# Reshaping a nanobody's interface with UbiE

UbiE is a bacterial C-methyltransferase involved in making ubiquinone and menaquinone. The site considered here combines helices bearing hydrophobic side chains with loops that offer acidic groups and exposed backbone.

Target sequence: MNENIFNGIADIYDKYRPSYPSSLFSYLCSDIGINFHTTIADIGSGTGILSKKLLNICNCVYAVEPNDDMRKIAESNLSHKNNFISIRATAESTTLPEHCIDYITAAQSFHWFNRKLFKIECQRILKDKGRVILIWNCRQEDNQIVQAIDSISREFCPDFSGASCGMRGEKNSGDYCDFFIGDYETKSFYNPIIFNKESFLGLHQSASYCPDRRDENYTKYIDSLSIFFDTNCKNGRLRLENNTHCYIGYV

Starting nanobody: EVQVVESGGGLVQPGGSLRLSCAASGFTLEYLIGRMAWYRQAPGNQHERVAIILRNGRTYYRDSVKGRFTISRDNAKNTGYLQMNSLKSEDTAVYYCATRIVPRFNLDLAATYWGQGTQVTVSS

Predicted starting complex, target first:
């Protein structure tokens, strides 16, 4: 019998996913100029992690997400806020009016968009001085704990191709010259992820590269992660070194 | 609702061939198939992975079937295939297709759907 575990995994994903540091939002306000007159389109908004934070610093957030399951979670969490507007659309065709958006944000999602079509759509909906902000949570690849976790994943997870920027390794290349016009600004923020054992295993169990529950490697993978946590935690907690990277420019 | 349907099983003599198919349906264009895998289960055993094909086309095989089985996929039809050649009595099992569905624009989340299984019997 088929089992739809997507909603259960989506709940775990939403609960245990890395968030964004307060220093990012301080920077967006003080240096970039986001304020309560600013309209933002959060493209590929998923369960609304970034949108939730943006709503506290701007006039309005249009959260654009084509996936019904992800979008319903965002709506459940955020529809009580008057300045949250949920849009069922793609990054390449947002359905938003021309020249109505001050800033476009794309967090953990840009690598899935068609860059050329997305750039055209950004140009269409952005106001004359509007900019695009690309945001990534990336583990510190030089860190010993990060490397050990990656090694466990490579051993048991055939889909795993590296997780330098989030769980998929579809990555923040840092080369956006074909997307931004001219120079673009870069900024990095320290953003460690603190796990207890439940959240550590929960995050990895919800990863798309995790072996299927019937796969012989599933138990081996989870057991290896469990042993790793127990061996390396301090006071029941494990710190995973992570930075949030922000790329801002005109398109 | 998402459905995964296997076909192509049956009775075959040692050395024979079978081609299994796995058709996935019932999801909108907001989703795509990440990976497809074939598992098999003989009575009293746990599921063992036979072959897997990733979204990018990369394949992996269990050592006992390498060189005899070939996994492939047709993304336009949302269908995967397992070509099984030079079949041996130890290949006798129920074969299950596991299809992993992901959101098109967020591959950090996935759901796996299993078919009902198709019996493969290799006996003289």
């Amino acid at each position: 019998m088929n089992e739809n575990i997507f909603n259960g995994i989506a709940d775990i994903y939403d609960k245990y996913r890395p968030s964004y540091p307060s220093s990012l939002f301080s920077y967006l306000c003080s240096d970039i100029g986001i304020n309560f007159h600013t309209t933002i389109a959060d493209i590929g908004s998923g369960t609304g992690i970034l949108s939730k934070k943006l709503l506290n610093i701007c006039n309005c957030v249009y959260a654009v997400e084509p996936n019904d399951d992800m979008r319903k979670i965002a709506e459940s969490n955020l529809s009580h806020k008057n300045n949250f507007i949920s849009i069922r659309a793609t990054a390449e065709s947002t359905t938003l009016p021309e020249h109505c958006i001050d800033y476009i944000t794309a967090a953990q999602s840009f690598h899935w968009f068609n860059r050329k079509l997305f750039k055209i759509e950004c140009q269409r909906i952005l106001k004359d001085k509007g900019r695009v902000i690309l945001i990534w949570n990336c583990r510190q690849e030089d860190n010993q704990i990060v490397q050990a976790i990656d090694s466990i994943s490579r051993e048991f997870c055939p889909d795993f191709s590296g997780a330098s920027c989030g769980m998929r390794g579809e990555k923040n290349s840092g080369d956006y010259c074909d997307f931004f016009i001219g120079d673009y600004e870069t900024k990095s923020f320290y953003n460690p992820i603190i796990f207890n054992k439940e959240s550590f295993l929960g995050l990895h169990q919800s990863a798309s590269y995790c072996p299927d529950r019937r796969d012989e490697n599933y138990t081996k993978y989870i057991d290896s992660l469990s042993i790793f946590f127990d061996t390396n935690c301090k006071n029941g907690r494990l710190r995973l070194e992570n930075n949030t990277h922000c790329y801002i420019g005109y398109v | 609702e998402v459905q995964v349907v296997e076909s192509g099983g049956g009775l075959v003599q040692p050395g024979g061939s079978l081609r299994l198919s796995c058709a996935a349906s019932g999801f909108t264009l907001e989703y795509l198939i990440g990976r497809m895998a074939w598992y098999r289960q003989a009575p009293g055993n746990q599921h063992e992975r036979v072959a897997i094909i990733l979204r990018n086309g990369r394949t992996y095989y269990r050592d006992s079937v390498k060189g005899r089985f070939t996994i492939s996929r047709d993304n336009a039809k949302n269908t995967g295939y397992l070509q099984m050649n030079s079949l041996k009595s130890e290949d006798t099992a129920v074969y299950y297709c596991a299809t992993r569905i992901v959101p098109r624009f967020n591959l950090d989340l996935a759901a796996t759907y299993w078919g009902q299984g198709t019996q493969v019997t290799v006996s003289s």

The nanobody's third binding loop, CDR3, lies against target residues including Ile9, Tyr13, Trp112 and Ser208. Binder arginines form salt bridges with the target's Asp159, Asp212 and Asp215. Every structure and binding outcome described here comes from computational prediction, with nothing measured.

Each trial is compared with the working design, the best sequence up to that point. Residues are numbered sequentially along each chain, without an antibody numbering scheme.

## Trial 1: Leu109Phe

Binder Leu109, in CDR3, rests against the target's Phe6, Ile9, Ala10, Tyr13 and Met70. With phenylalanine there, predicted binding is essentially unchanged, and the edit is dropped. The ring keeps all those partners except Phe6, suggesting that either hydrophobic side chain serves in this pose.

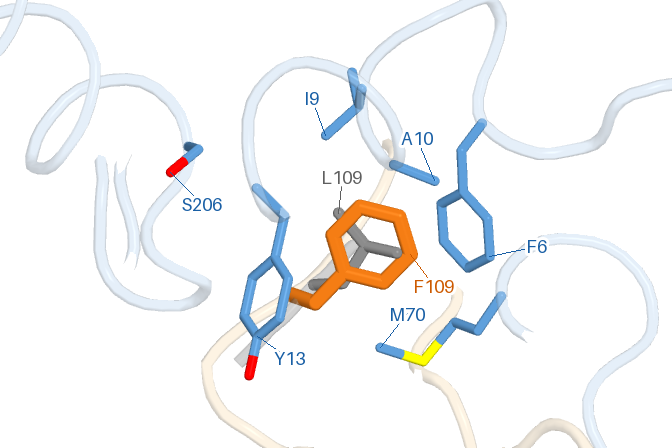
Leu109Phe, with the old side chain in gray, the new one in orange, and target residues including Phe6, Ile9 and Tyr13 in blue. The close-ups each come from a single predicted structure, whose polar contacts are dashed; a bond that most other predictions lack is treated as absent in the text.

## Trial 2: Arg35Lys + Leu54Asp + Asp108Asn

In CDR1, Arg35 pairs with target Asp159 and Asp212 and hydrogen-bonds to the backbone of Ser208 and Cys210. CDR2's Leu54 touches target Pro158 and Asp159, while CDR3's Asp108 only grazes the site.

The variant underperforms badly in silico and is discarded. No reliable pose emerges. Lysine may fail to reproduce arginine's hydrogen bonds, and the new aspartate may repel target Asp159, but the effects cannot be separated.

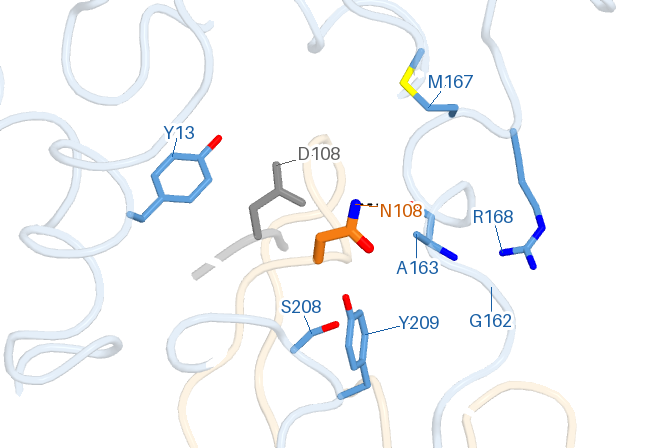
Asp108Asn with target residues including Tyr13, Arg168 and Ser208.

## Trial 3: Arg104Trp + Asp108Leu

Two charged CDR3 residues become hydrophobic: Arg104, which brushes target Trp112, and Asp108, loosely neighboring target Arg168 and Ser208. Predicted binding is reduced, so the starting design stays. The variant cannot be placed with confidence, and the faint original contacts do not explain the loss.

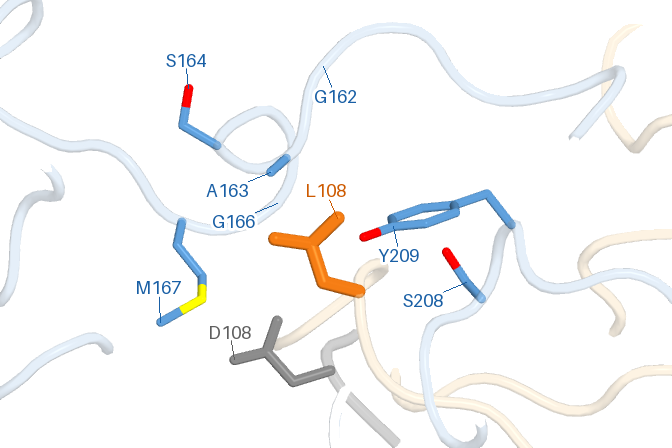
Asp108Leu with target residues including Met167, Ser208 and Tyr209.

## Trial 4: Tyr31Pro

CDR1's Tyr31 lies against target Phe6 and Asn67 and hydrogen-bonds to Asn67 and Asp69. Proline comes out about level by the score and is not kept. It finds no consistent partner, but the pose shifts, bringing binder Leu29 to target Asn67 and binder Pro103 to target Ile9. These gains may offset the losses.

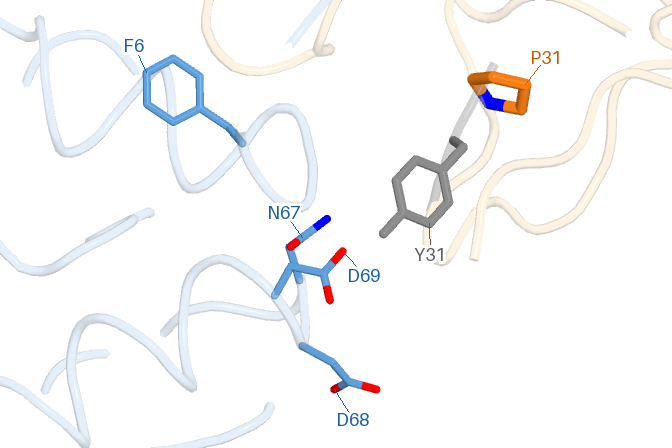
Tyr31Pro with target Phe6, Asn67, Asp68 and Asp69.

## Trial 5: Arg35His + Leu54Glu

These edits replace the binder arginine linking target Asp159 and Asp212 and the leucine beside target Pro158. The pair is predicted to diminish binding and is set aside. The pose is uncertain, but exchanging a positive charge for mostly neutral histidine while adding a carboxylate plausibly suits this acidic patch poorly.

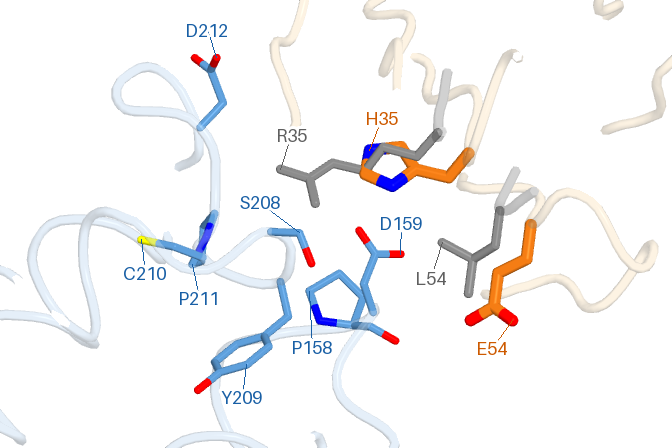
Arg35His + Leu54Glu with target residues including Pro158, Asp159 and Asp212.

## Trial 6: Arg100Ala + Leu109Arg

CDR3's Arg100 forms a salt bridge with target Asp212 and hydrogen-bonds to the backbone of Ala207, Ser208 and Cys210. Binder Leu109 covers the patch around target Ile9.

The result is inferior by the score, leaving the working design in place. In a shifted pose, binder Ala100 makes no lasting contact, while Arg109 reaches target Ile12, Leu203, Ser206 and Ala207, bonding to the Leu203 backbone. Losing the polar network and placing a charge among hydrophobic groups could both contribute.

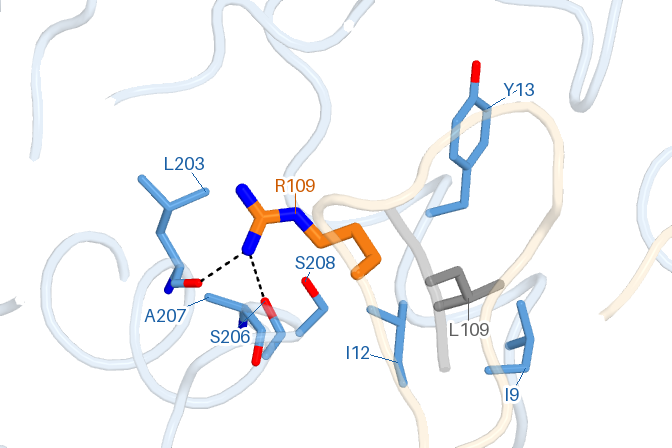
Leu109Arg with target residues including Ile12, Leu203 and Ser206.

## Trial 7: Ala110Ile

CDR3's small Ala110 sits against target Ser208. Isoleucine underperforms in silico and is rejected. There is no dependable pose to inspect, but a branched side chain may be too bulky this close to the target loop.

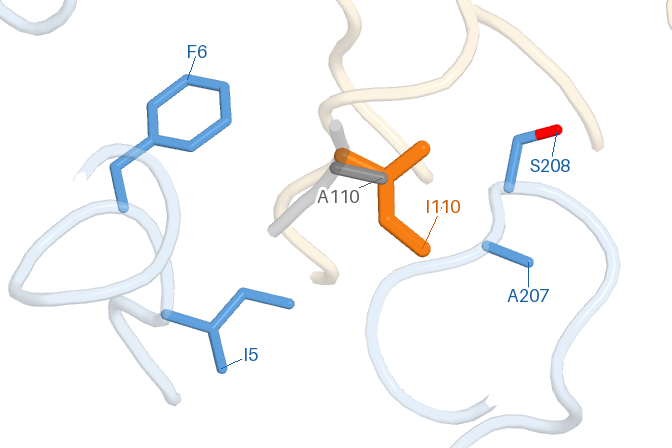
Ala110Ile with target Ile5, Phe6, Ala207 and Ser208.

## Trial 8: Ile101Leu + Leu109Phe

In CDR3, Ile101 only skims target Phe6, while Leu109 touches the patch that includes target Ile9, Tyr13 and Met70. Together the edits improve predicted binding, and both enter the working design.

The pose shifts: binder Leu101 meets target Ile9, and Phe109 settles against target Tyr13, Leu203 and Ser206. Target Asp212 gains contact with binder Tyr39 but loses its salt bridge to Arg100. Since Leu109Phe alone makes little difference, the gain seems to need Ile101Leu here, either by itself or in cooperation with the ring.

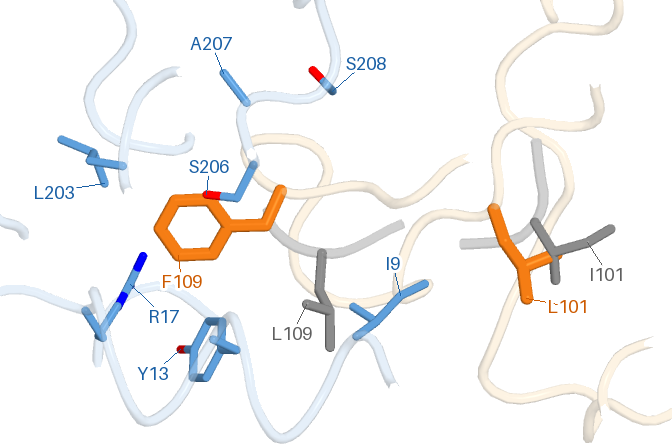
Ile101Leu + Leu109Phe with target residues including Ile9, Tyr13, Leu203 and Ser206.

## Trial 9: Asp108Glu + Ala110Gly + Ala111Ile

Binder Asp108 and Ala110 make backbone-to-backbone hydrogen bonds with target Ser208 and Ser206, respectively. Ala110 also touches target Ser208, and Ala111 touches target Ile9. This combination is superior by the score, and all three edits carry forward.

Both backbone bonds survive, binder Ile111 spans target Ile9 and Ile12, and Arg100 gains a bond to the target's Gln205 backbone. Added hydrophobic coverage and more room at position 110 are plausible benefits, though no edit is isolated.

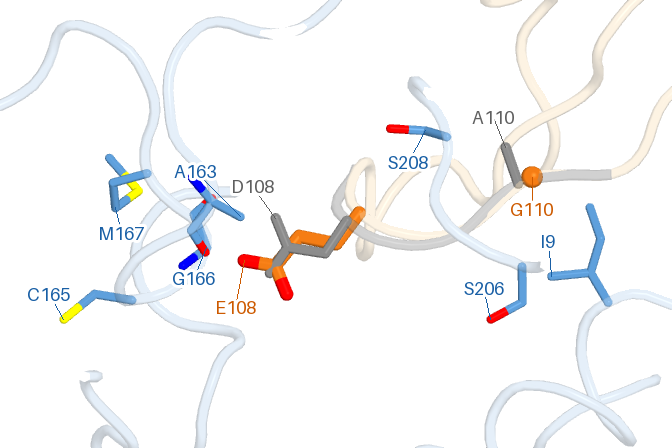
Asp108Glu + Ala110Gly with target residues including Ser206 and Ser208.

## Trial 10: Leu107Thr + Gly110Phe

CDR3's Leu107 leans on target Trp112, and Gly110 bonds through its backbone to target Ser206. Predicted binding is sharply reduced, and neither edit is retained.

Binder Thr107 adds hydrogen bonds to target Trp112 and Arg168. Phe110 presses against target Ala207 and Ser208, but its backbone bond disappears and the pose moves. Taken with Ala110Ile, this suggests that bulk at position 110 is costly, although threonine may share the blame.

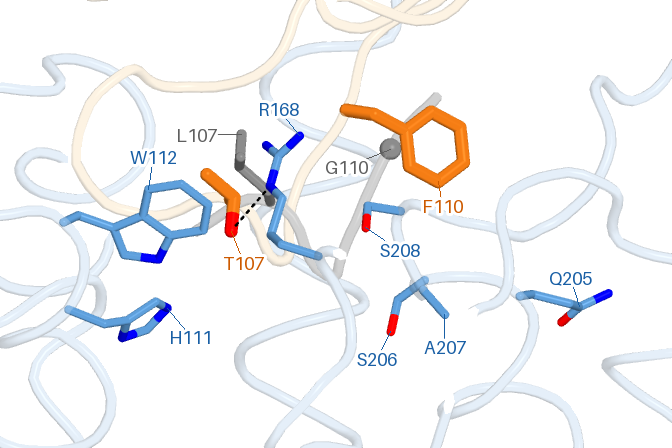
Leu107Thr + Gly110Phe with target residues including Trp112, Arg168, Ser206 and Ser208.

## Trial 11: Tyr60Gly + Leu101Ile

At this stage, CDR2's Tyr60 has only glancing contact with target Pro158, as does binder Leu101 with target Ile9. The variant roughly ties in silico, so the working design stands. Binder Gly60 has no stable contact, and Ile101 still skims target Ile9. Whatever leucine contributes in trial 8 appears dispensable in this setting.

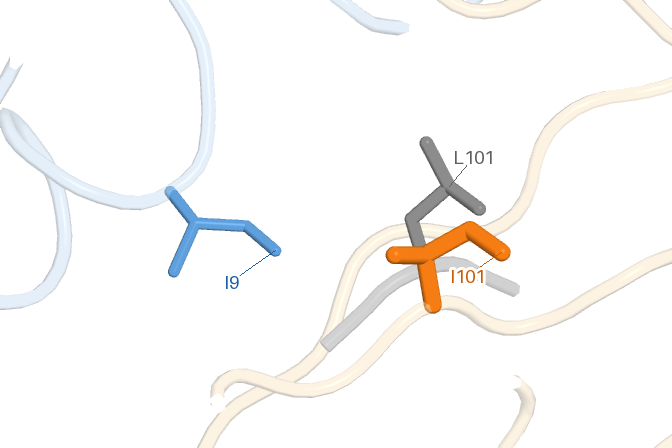
Leu101Ile with target Ile9.

## Trial 12: Phe105Glu

CDR3's Phe105 nestles against target Pro66 and Trp112, with a backbone hydrogen bond to the latter. Glutamate is predicted to boost binding and joins the working design.

The contacts do not explain why. The old interactions vanish, the new carboxylate sits near the like-charged target Glu65, and binder Asn106 loses a hydrogen bond to target Tyr13.

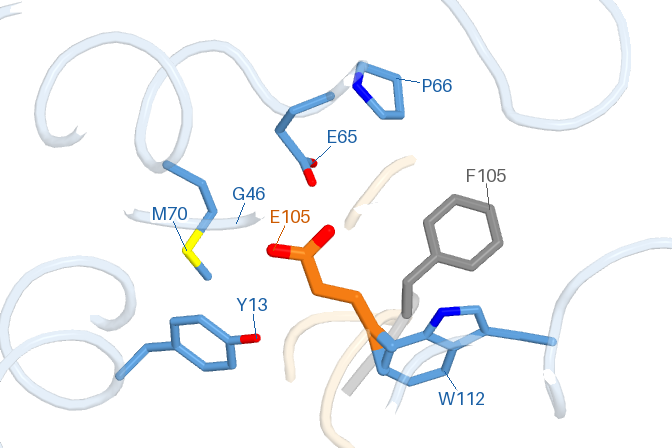
Phe105Glu with target residues including Glu65, Pro66 and Trp112.

## Trial 13: Pro103Met + Leu107Pro

Binder Pro103 touches target Ile9 and Met70. Leu107 contacts target Trp112, and its backbone bonds to target Arg168 and Ser208. The edited nanobody outperforms the working design in silico and replaces it.

Binder Met103 keeps the old partners and adds target Ala10 and Tyr13. Pro107 retains target Trp112 and Ser208, and neighboring Asn106 gains contacts with target Tyr13 and Trp112. Methionine may fill the hydrophobic patch better while proline steadies the loop, but their shares are unknown.

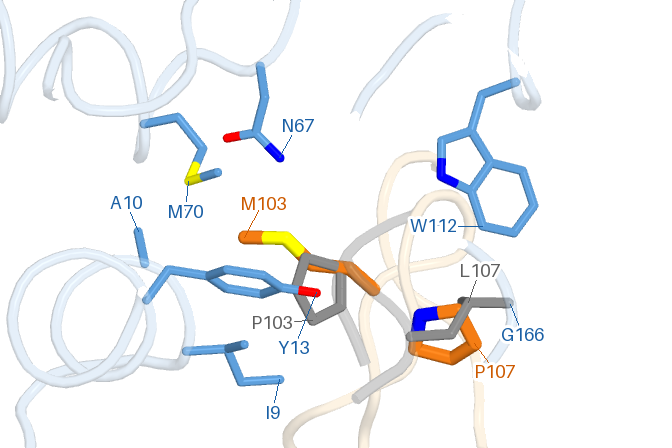
Pro103Met + Leu107Pro with target residues including Ile9, Ala10, Tyr13 and Trp112.

## Trial 14: Arg100Glu + Phe109Val

Binder Arg100 now pairs with target Glu3 and bonds to the backbone of Gln205, Ala207 and Ser208. Phe109 sits among target Ile12, Tyr13, Tyr16, Leu203 and Ser206.

This variant is far inferior by the score and is dropped. It yields no trustworthy pose. Reversing the charge probably breaks the arginine's network, and valine may leave the ring's space underfilled; either could dominate.

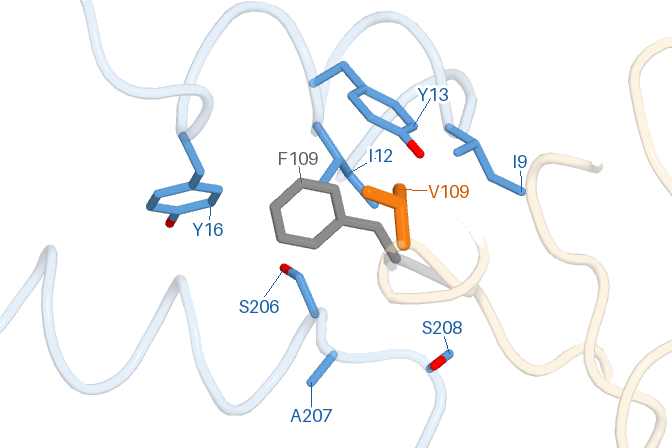
Phe109Val, overlaid on the working design's pose, with target residues including Ile12, Tyr13 and Tyr16.

## Trial 15: Tyr60Gln

Binder Tyr60 currently rests on target Pro158. Glutamine leaves predicted binding about the same and is not adopted. It scarcely reaches that proline, which fits the earlier glycine variant in suggesting that this contact contributes little.

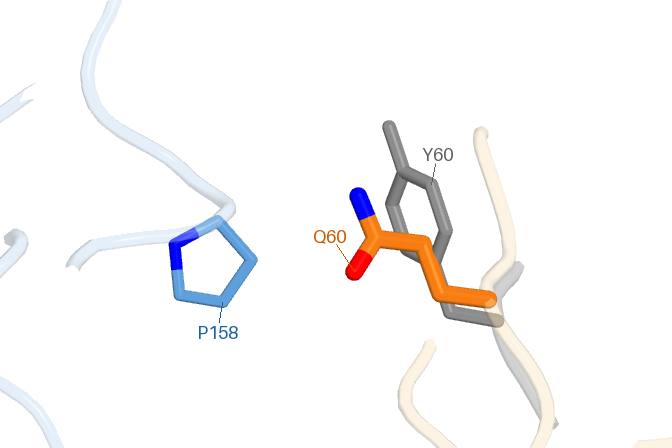
Tyr60Gln with target Pro158.

## Trial 16: Tyr31Trp + Phe109Met

Binder Tyr31 touches target Ile9 and hydrogen-bonds to Asp69, while Phe109 occupies the pocket that includes target Tyr16 and Leu203. The pair is predicted to diminish binding greatly and is discarded.

Binder Trp31 preserves tyrosine's contacts, but Met109 loses target Tyr16 and Leu203, and binder Met103 and Asn106 also shed contacts. Poorer pocket filling is a reasonable suspect, though tryptophan's bulk cannot be excluded.

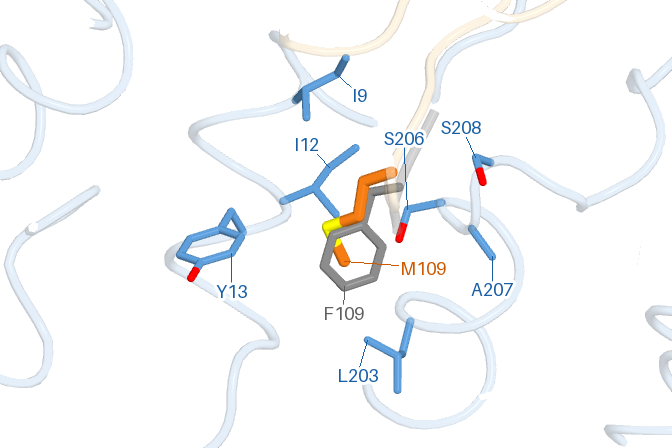
Phe109Met with target residues including Ile12, Tyr13 and Leu203.

## What UbiE wants from a binder

The best design comes from trial 13 and is far superior to the start by the score, with a confidently modelled interface. It carries Ile101Leu + Pro103Met + Phe105Glu + Leu107Pro + Asp108Glu + Leu109Phe + Ala110Gly + Ala111Ile, all in CDR3.

Final sequence: EVQVVESGGGLVQPGGSLRLSCAASGFTLEYLIGRMAWYRQAPGNQHERVAIILRNGRTYYRDSVKGRFTISRDNAKNTGYLQMNSLKSEDTAVYYCATRLVMRENPEFGITYWGQGTQVTVSS

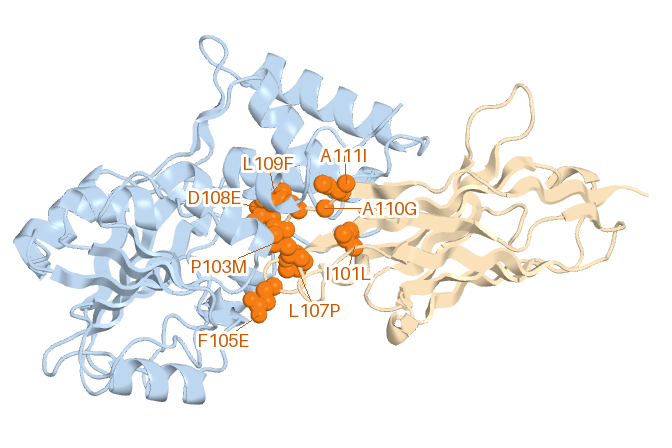
The final complex, with the target in pale blue, the binder in pale orange, and side chains that differ from the start as orange spheres.

The predictions favor hydrophobic coverage of the target helix bearing Ile9, Ile12 and Tyr13. Binder Met103, Phe109 and Ile111 supply much of it, with the aromatic ring also reaching target Tyr16 and Leu203. Each enters alongside other edits, so the support is strongest for the combination.

They also favor a close backbone fit along target Ser206 to Ser208, with a tiny residue at binder position 110 and Pro107 against target Trp112. Around this core, binder Arg35 and Arg100 appear to be anchors, combining salt bridges with bonds to the target backbone, while framework Tyr39 and Arg49 engage target Asp215. Glutamate is preferred to phenylalanine at binder position 105 for unclear reasons, and position 60 is tolerant.

The changes to avoid, on these predictions, are bulk at binder position 110, loss of either anchoring arginine, acidic residues at 54, and smaller replacements for Phe109 once it occupies its pocket. Only the first is supported by a single-edit trial; the rest are inferred from combinations.